# Editing a minibinder against a carrier domain

The starting design is a 72-residue minibinder that lays its first and third helices against its target, a carrier domain-containing protein. All structures and outcomes here are computed rather than measured, and real binding may differ.

Target sequence, possibly one domain of the protein: MNISQEVLRVVDEVLSLNGRSATFTRDTPLLGAIPELDSMAVVTLITTLEEQFGLVVDDDDIDGSTFATVGSLTDFVSSKLAT

Starting design: SVLFRAYIVDAFRRLYAGYPEDLEPERPLYLRFNEALRRGEATDEGERALFKVVRRQVRKARRREREEGRGR

In silico complex, binder last:
Amino acid sequence: MNISQEVLRVVDEVLSLNGRSATFTRDTPLLGAIPELDSMAVVTLITTLEEQFGLVVDDDDIDGSTFATVGSLTDFVSSKLAT
Amino acid sequence: SVLFRAYIVDAFRRLYAGYPEDLEPERPLYLRFNEALRRGEATDEGERALFKVVRRQVRKARRREREEGRGR
Repeated sequence: MNISQEVLRVVDEVLSLNGRSATFTRDTPLLGAIPELDSMAVVTLITTLEEQFGLVVDDDDIDGSTFATVGSLTDFVSSKLAT
Repeated sequence: SVLFRAYIVDAFRRLYAGYPEDLEPERPLYLRFNEALRRGEATDEGERALFKVVRRQVRKARRREREEGRGR
């Protein structure tokens, strides 16, 4: 499984980016940088990641740094899958 | 971050508009956190508490959508 590709697929789908995620790198900023990532999109994205990856996300482990960049979000998902 | 906290406040507001009966008991928590945020006094504990309320309501809303879809 390529975690980065799967996370980007979910991001593209939830935010309706229509393939724009193809230009994203780990350093691509998310929260505050992409207007589609609004308040409801943040909470929808977390729930969709839980469903798609079969994760149990501890809400105590999420903060703004989780959504800072593609890389930080990918690393968060990877860390949850490793447990 | 201040931005993420503002997002949590806004998410509560939008969910409250759709589910006022569900969220009225949590409105005092929202008001306290939003005021603390405006004063630069928000805490990690307050953030987590309101975030959990928002997250719980999103899960509840998804469950209701599944049930309504089956009822068609």

On binder helix 1, F4 lies against target L31, D63, G64 and F67. Binder Y7 touches target L31, D38, S39 and V42 and hydrogen-bonds to the backbone of target L37. Helix 3 brings hydrophobic side chains to target V43, I46 and I62, and positive charges to target E50, E51, D59 and D60.

Each step edits the parent sequence, meaning the best design so far.

## Step 1: R62K

Does the R62K variant lose affinity for the target? No, predicted affinity is about the same, and the parent sequence stays.

Binder R62 rests against target T47 and E51, with a hydrogen bond to T48 and a salt bridge to E51. Lysine keeps both bonds and adds a hydrogen bond to target T47, so either positive side chain seems to suit this polar patch.

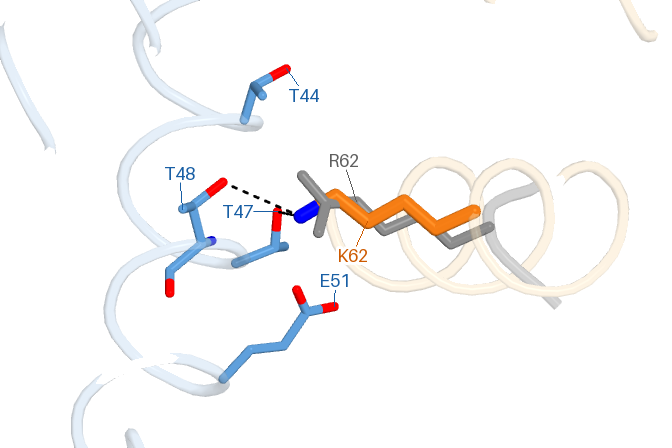
R62K beside target T44, T47, T48 and E51, with the old side chain gray, the new one orange and target residues blue. Only one of the repeated predictions is pictured each time, with dashes for its possible hydrogen bonds; the discussion ignores those that don't recur across predictions.

## Step 2: F51L and K52R

How do F51L and K52R affect this binder? The variant is predicted to outperform the parent sequence, and both edits carry forward.

On helix 3, F51 touches target I46, D59 and I62, whereas the smaller leucine keeps only I62. Arginine at binder position 52 moves a salt bridge from target D60 to D59. Binder R48, R55 and V58 gain contact with target D59, V57 and T47, respectively. The helix may settle more snugly, but neither edit can be credited alone.

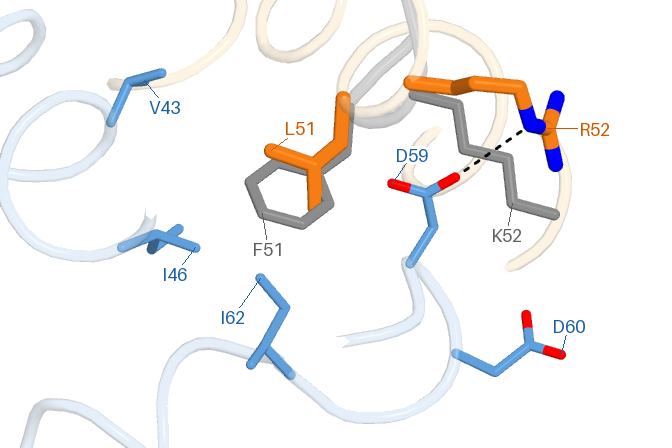
F51L and K52R with target V43, I46, D59, D60 and I62.

## Step 3: F4K

Does F4K make this binder stickier to the target? No, it is predicted to be far less sticky, and the edit is dropped.

Lysine holds none of the ring's contacts with target L31, D63, G64 and F67. Nearby, binder L3 shifts from target L31 to I62, and binder Y7 loses its backbone hydrogen bond. A flexible, charged side chain probably cannot replace a ring on this largely hydrophobic patch.

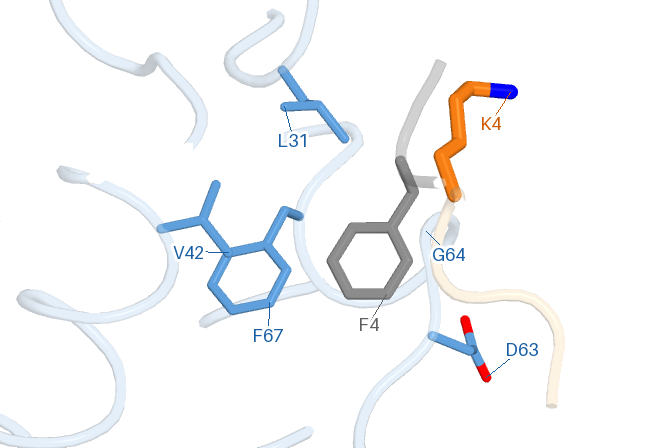
F4K with target L31, V42, D63, G64 and F67.

## Step 4: F4H and R62S

How does the F4H and R62S variant compare with the parent sequence in affinity? It falls far short in the prediction and is set aside.

Histidine, though aromatic, is smaller and more polar than phenylalanine, and finds no stable contact at the F4 site. Binder Y7 again loses its hydrogen bond. On helix 3, serine gives up the bonds to target T48 and E51 and only grazes E51. Either edit could contribute to the drop.

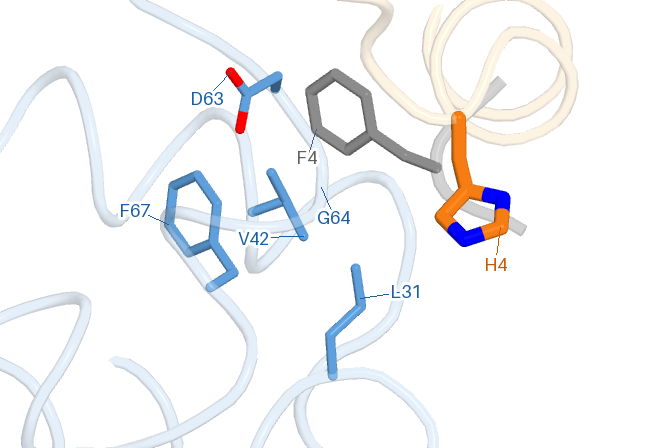
F4H with target L31, V42, D63, G64 and F67.

## Step 5: F4H and R14K

Does the variant with F4H and R14K lose affinity? Yes, the predicted loss is large, and neither edit is kept.

Lysine at binder position 14 preserves arginine's salt bridge to target D38 and its contact with M40. Histidine again fails to engage, and binder L3 loses target L31 while binder Y7 loses its hydrogen bond. Together with F4K, this points to the missing phenylalanine as the likely cause.

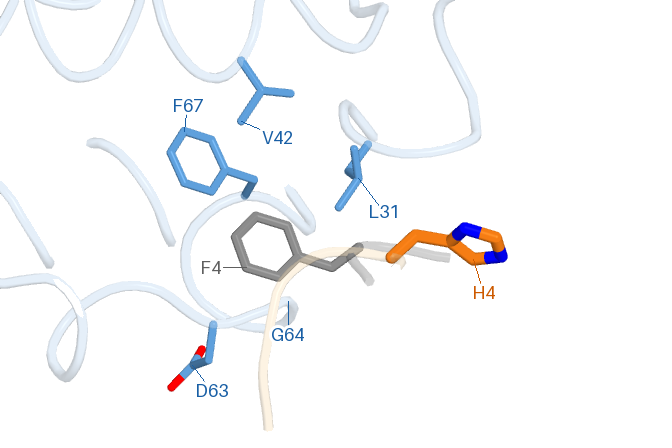
F4H beside target L31, V42, D63, G64 and F67.

## Step 6: V58F

What does V58F do to this binder? It is predicted to outperform the parent sequence, so V58F joins F51L and K52R.

On helix 3, valine reaches target V43 and T47. Phenylalanine keeps these and extends to target M40 and T44, while binder L51 picks up target D59. The larger ring plausibly buries more of the nonpolar surface offered by methionine, valine and the threonine methyl groups.

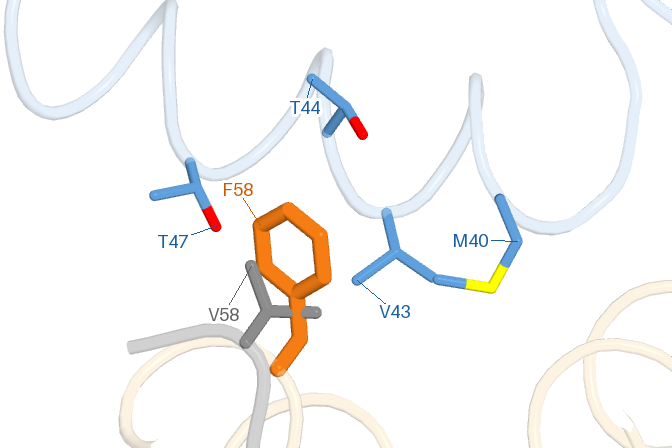
V58F with target M40, V43, T44 and T47.

## Step 7: R32E

Does R32E make the binder stickier? No, it is modelled as about equally sticky, and the parent sequence stands.

Binder position 32 lies on helix 2, where neither arginine nor glutamate has a lasting contact with the target. That probably explains why reversing the charge matters so little.

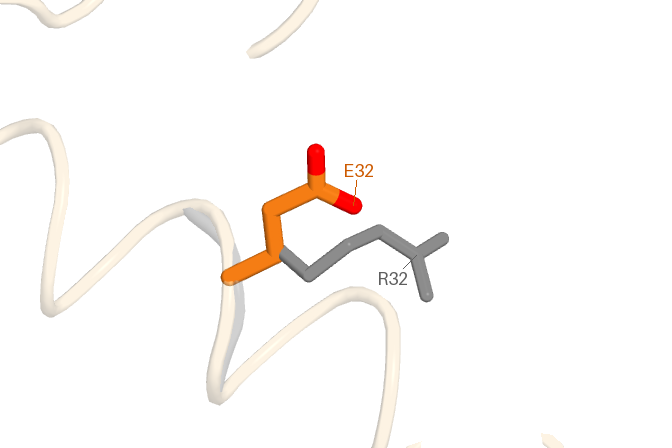
R32E, with no target residue close enough to draw.

## Step 8: D10L

How does D10L compare with the parent sequence in affinity? It is predicted to fall short, so D10 stays.

On helix 1, aspartate sits against target S39 and hydrogen-bonds to it. Leucine's side chain cannot form that bond and only brushes the serine. The salt bridge from binder R14 to target D38 also disappears. The target's hydroxyl group appears to favor a polar partner here.

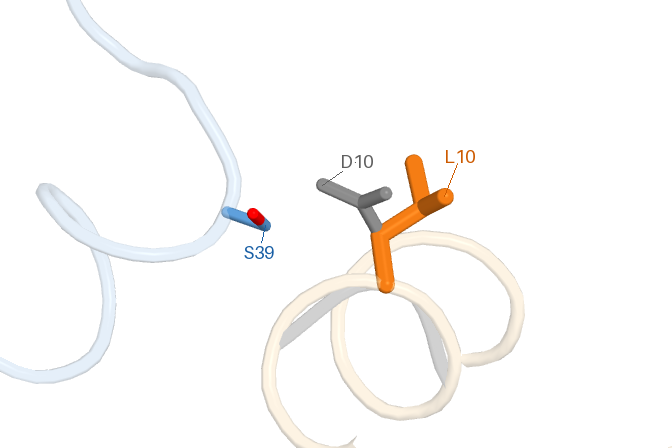
D10L beside target S39.

## Step 9: R32E and N34D

Do R32E and N34D together cost affinity? No, computed affinity is essentially preserved, though the edits are not carried forward.

Both positions are on binder helix 2 and make no stable target contact before or after. Extra negative charge seems tolerated there, despite the acidic binding site.

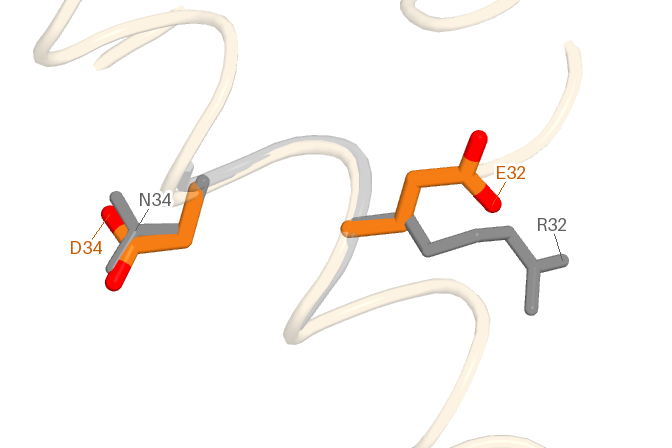
R32E and N34D, with no target residue near enough to show.

## Step 10: R48L and R59Y

What effect do R48L and R59Y have? The variant is expected to underperform the parent sequence and is dropped.

Leucine at binder position 48 touches target D59 and D60 but cannot keep the salt bridge to D60. Binder R59 only skims target T47 and E50, whereas tyrosine rests on T47 and hydrogen-bonds to E50. Elsewhere, binder F4 and R55 gain target I62, binder V54 loses target V43, and binder R62 loses its bond to target T48. These mixed changes do not single out a cause.

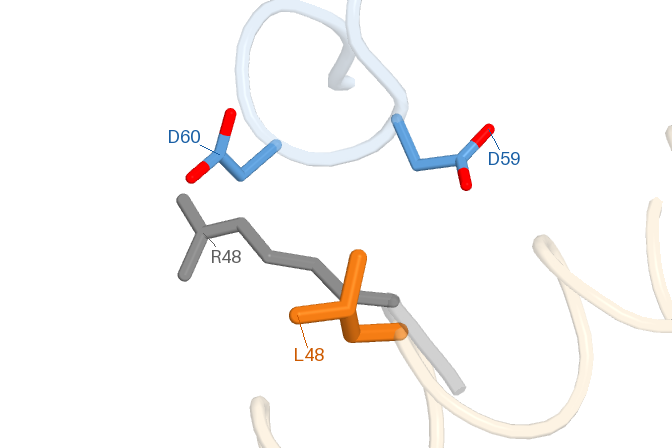
R48L with target D59 and D60.

## Step 11: G18A and Q57N

Do G18A and Q57N make the binder stickier? No, predicted stickiness is about equal, and the parent sequence remains.

Binder positions 18 and 57 belong to helices 1 and 3, yet neither the old nor the new residues engage the target. Even the binding helices seem to have room for mild changes away from their contacts.

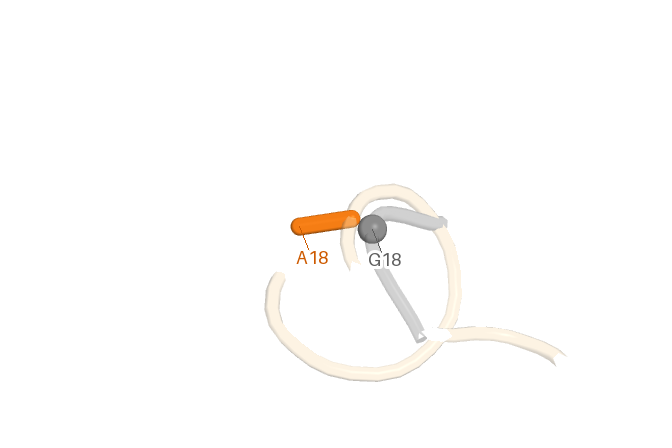
G18A, with no target residue within drawing distance.

## Step 12: D44P

How does the affinity of the D44P variant compare? It closely matches the parent sequence in the prediction and is not adopted.

Neither aspartate nor proline at binder position 44 holds a target contact. Proline often disrupts helices, but may be tolerated here because it sits early in helix 3, ahead of the contacting residues.

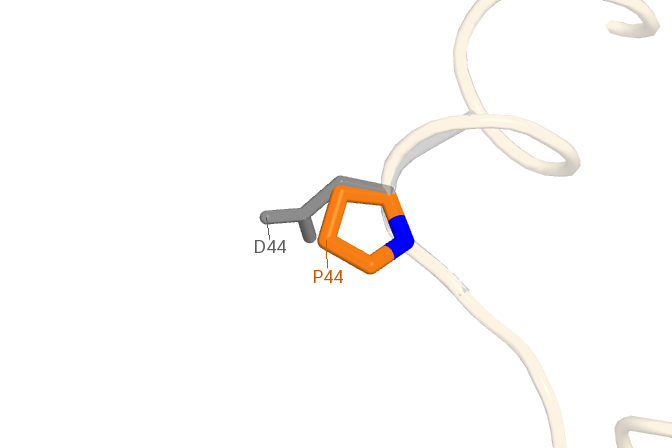
D44P, with no target residue close enough to appear.

## Step 13: R48K

Does the R48K variant lose affinity? No, modelled affinity holds about level, and the parent sequence is unchanged.

Lysine still touches target D60 but lacks arginine's salt bridge to it, and binder R52 loses its bridge to target D59. These ion pairs apparently add little, so the lost D60 bridge alone is unlikely to explain step 10.

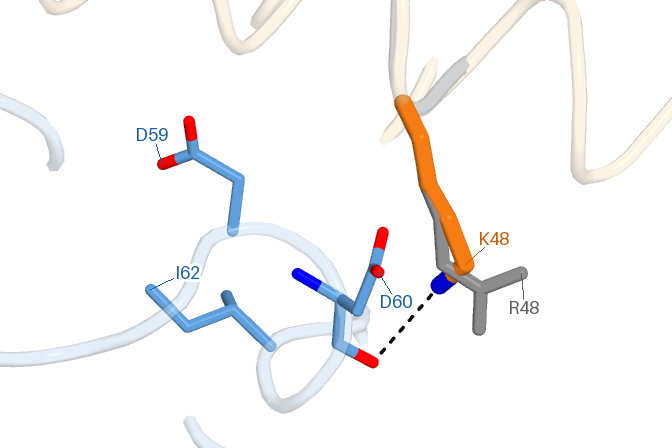
R48K with target D59, D60 and I62.

## Step 14: R14T and R48N

How does the binder fare with R14T and R48N? It is predicted to roughly match the parent sequence, which stays in place.

Binder T14 keeps contact with target M40, and binder N48 with target D60, but the arginines' salt bridges to D38 and D60 are gone. Exposed ion pairs compete with water, which may make them dispensable. This also suggests that D10L suffers mainly from its lost hold on target S39.

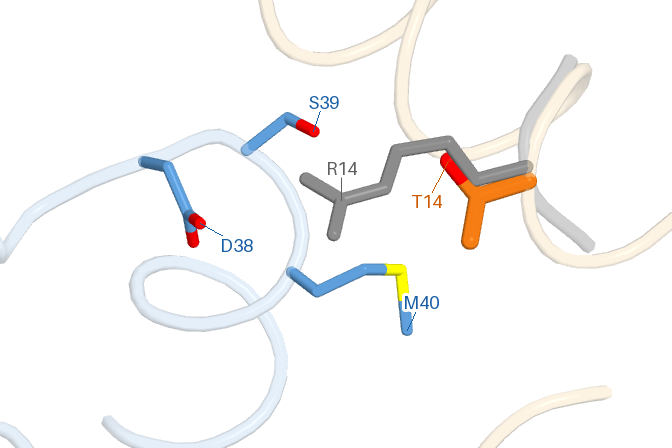
R14T with target D38, S39 and M40.

## Step 15: Y7Q and R55F

Do Y7Q and R55F make the binder stickier? No, it is predicted to be far less sticky, and both edits are discarded.

In the parent sequence, Y7 spreads over target L31, D38, S39 and V42 and bonds to the L37 backbone. Binder R55 forms salt bridges to target E50 and D59 and a hydrogen bond to the V57 backbone. The variant cannot be placed reliably on the target, so its contacts are unknown. Losing the tyrosine ring, the arginine's polar bonds or both could be responsible.

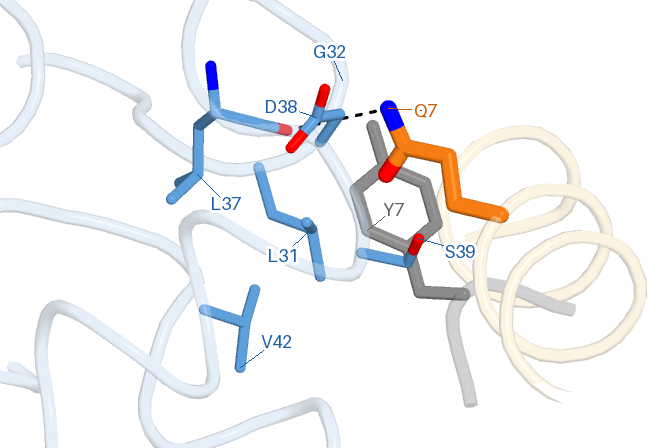
Y7Q with target L31, G32, L37, D38, S39 and V42.

## Step 16: L51E and R66K

How does the L51E and R66K variant compare in affinity? It is computed to fall far short of the parent sequence and is not kept.

Binder L51 touches target D59 and I62. Glutamate keeps only I62 and brings negative charge near target D59 and D60, whose salt bridges to binder R55 and R48 disappear. Lysine at binder position 66 loses arginine's bridge to target E51. Repulsion from the new glutamate is a plausible cause, though the edits are not tested separately.

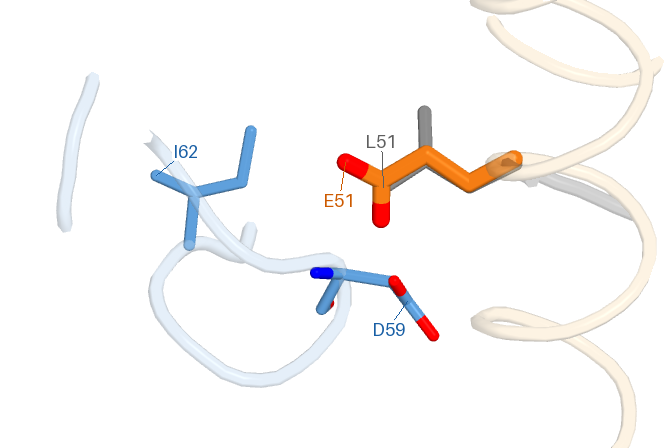
L51E with target D59 and I62.

## Step 17: R14P and R48Y

Does the variant with R14P and R48Y lose affinity? Yes, predicted affinity drops sharply, and the parent sequence stands.

Binder R14 and R48 pair with target D38 and D60, respectively, but the variant has no dependable bound arrangement to compare. Step 14 shows that both bridges can go, so proline may be distorting helix 1. A poor fit for the bulky tyrosine is also possible.

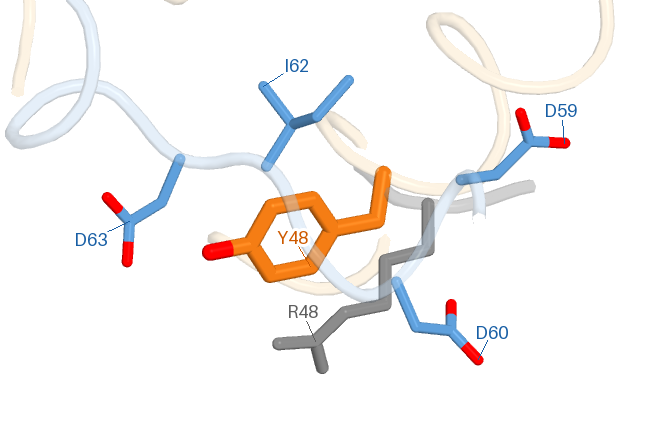
R48Y with target D59, D60, I62 and D63.

## The final design

The best design comes from step 6 and carries F51L, K52R and V58F. It is predicted to be far better than the start, with a confidently modelled interface.

Final sequence: SVLFRAYIVDAFRRLYAGYPEDLEPERPLYLRFNEALRRGEATDEGERALLRVVRRQFRKARRREREEGRGR

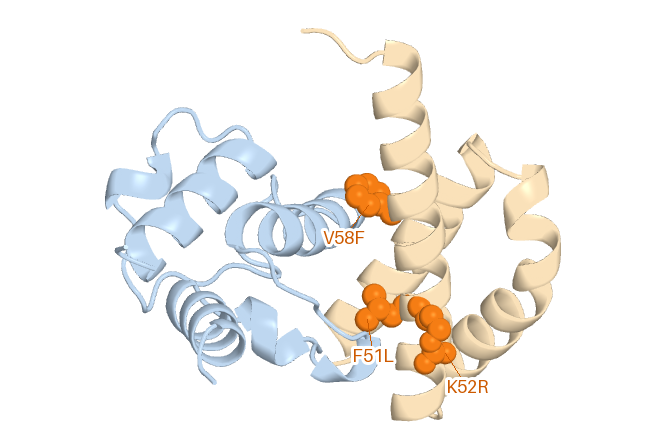
The final complex, with the target pale blue, the binder pale orange and side chains that differ from the start as orange spheres.

## What this target wants

On binder helix 1, the predictions favor phenylalanine at position 4, against target L31 and F67, and a hydrogen-bonding side chain such as aspartate at position 10, facing target S39. On helix 3, they favor a large aromatic at position 58, covering target M40, V43, T44 and T47, and the combination of L51 and R52 near target I62 and D59. Binder Y7 and R55 look worth keeping, although they are only tested together. Binder position 62 accepts arginine or lysine opposite target E51.

The salt bridges from binder positions 14 and 48 appear optional, and the edits tried away from the interface change little. The predictions argue against lysine or histidine at binder position 4 and leucine at position 10. More tentatively, since the evidence comes from paired edits, they disfavor negative charge at position 51 and proline at position 14.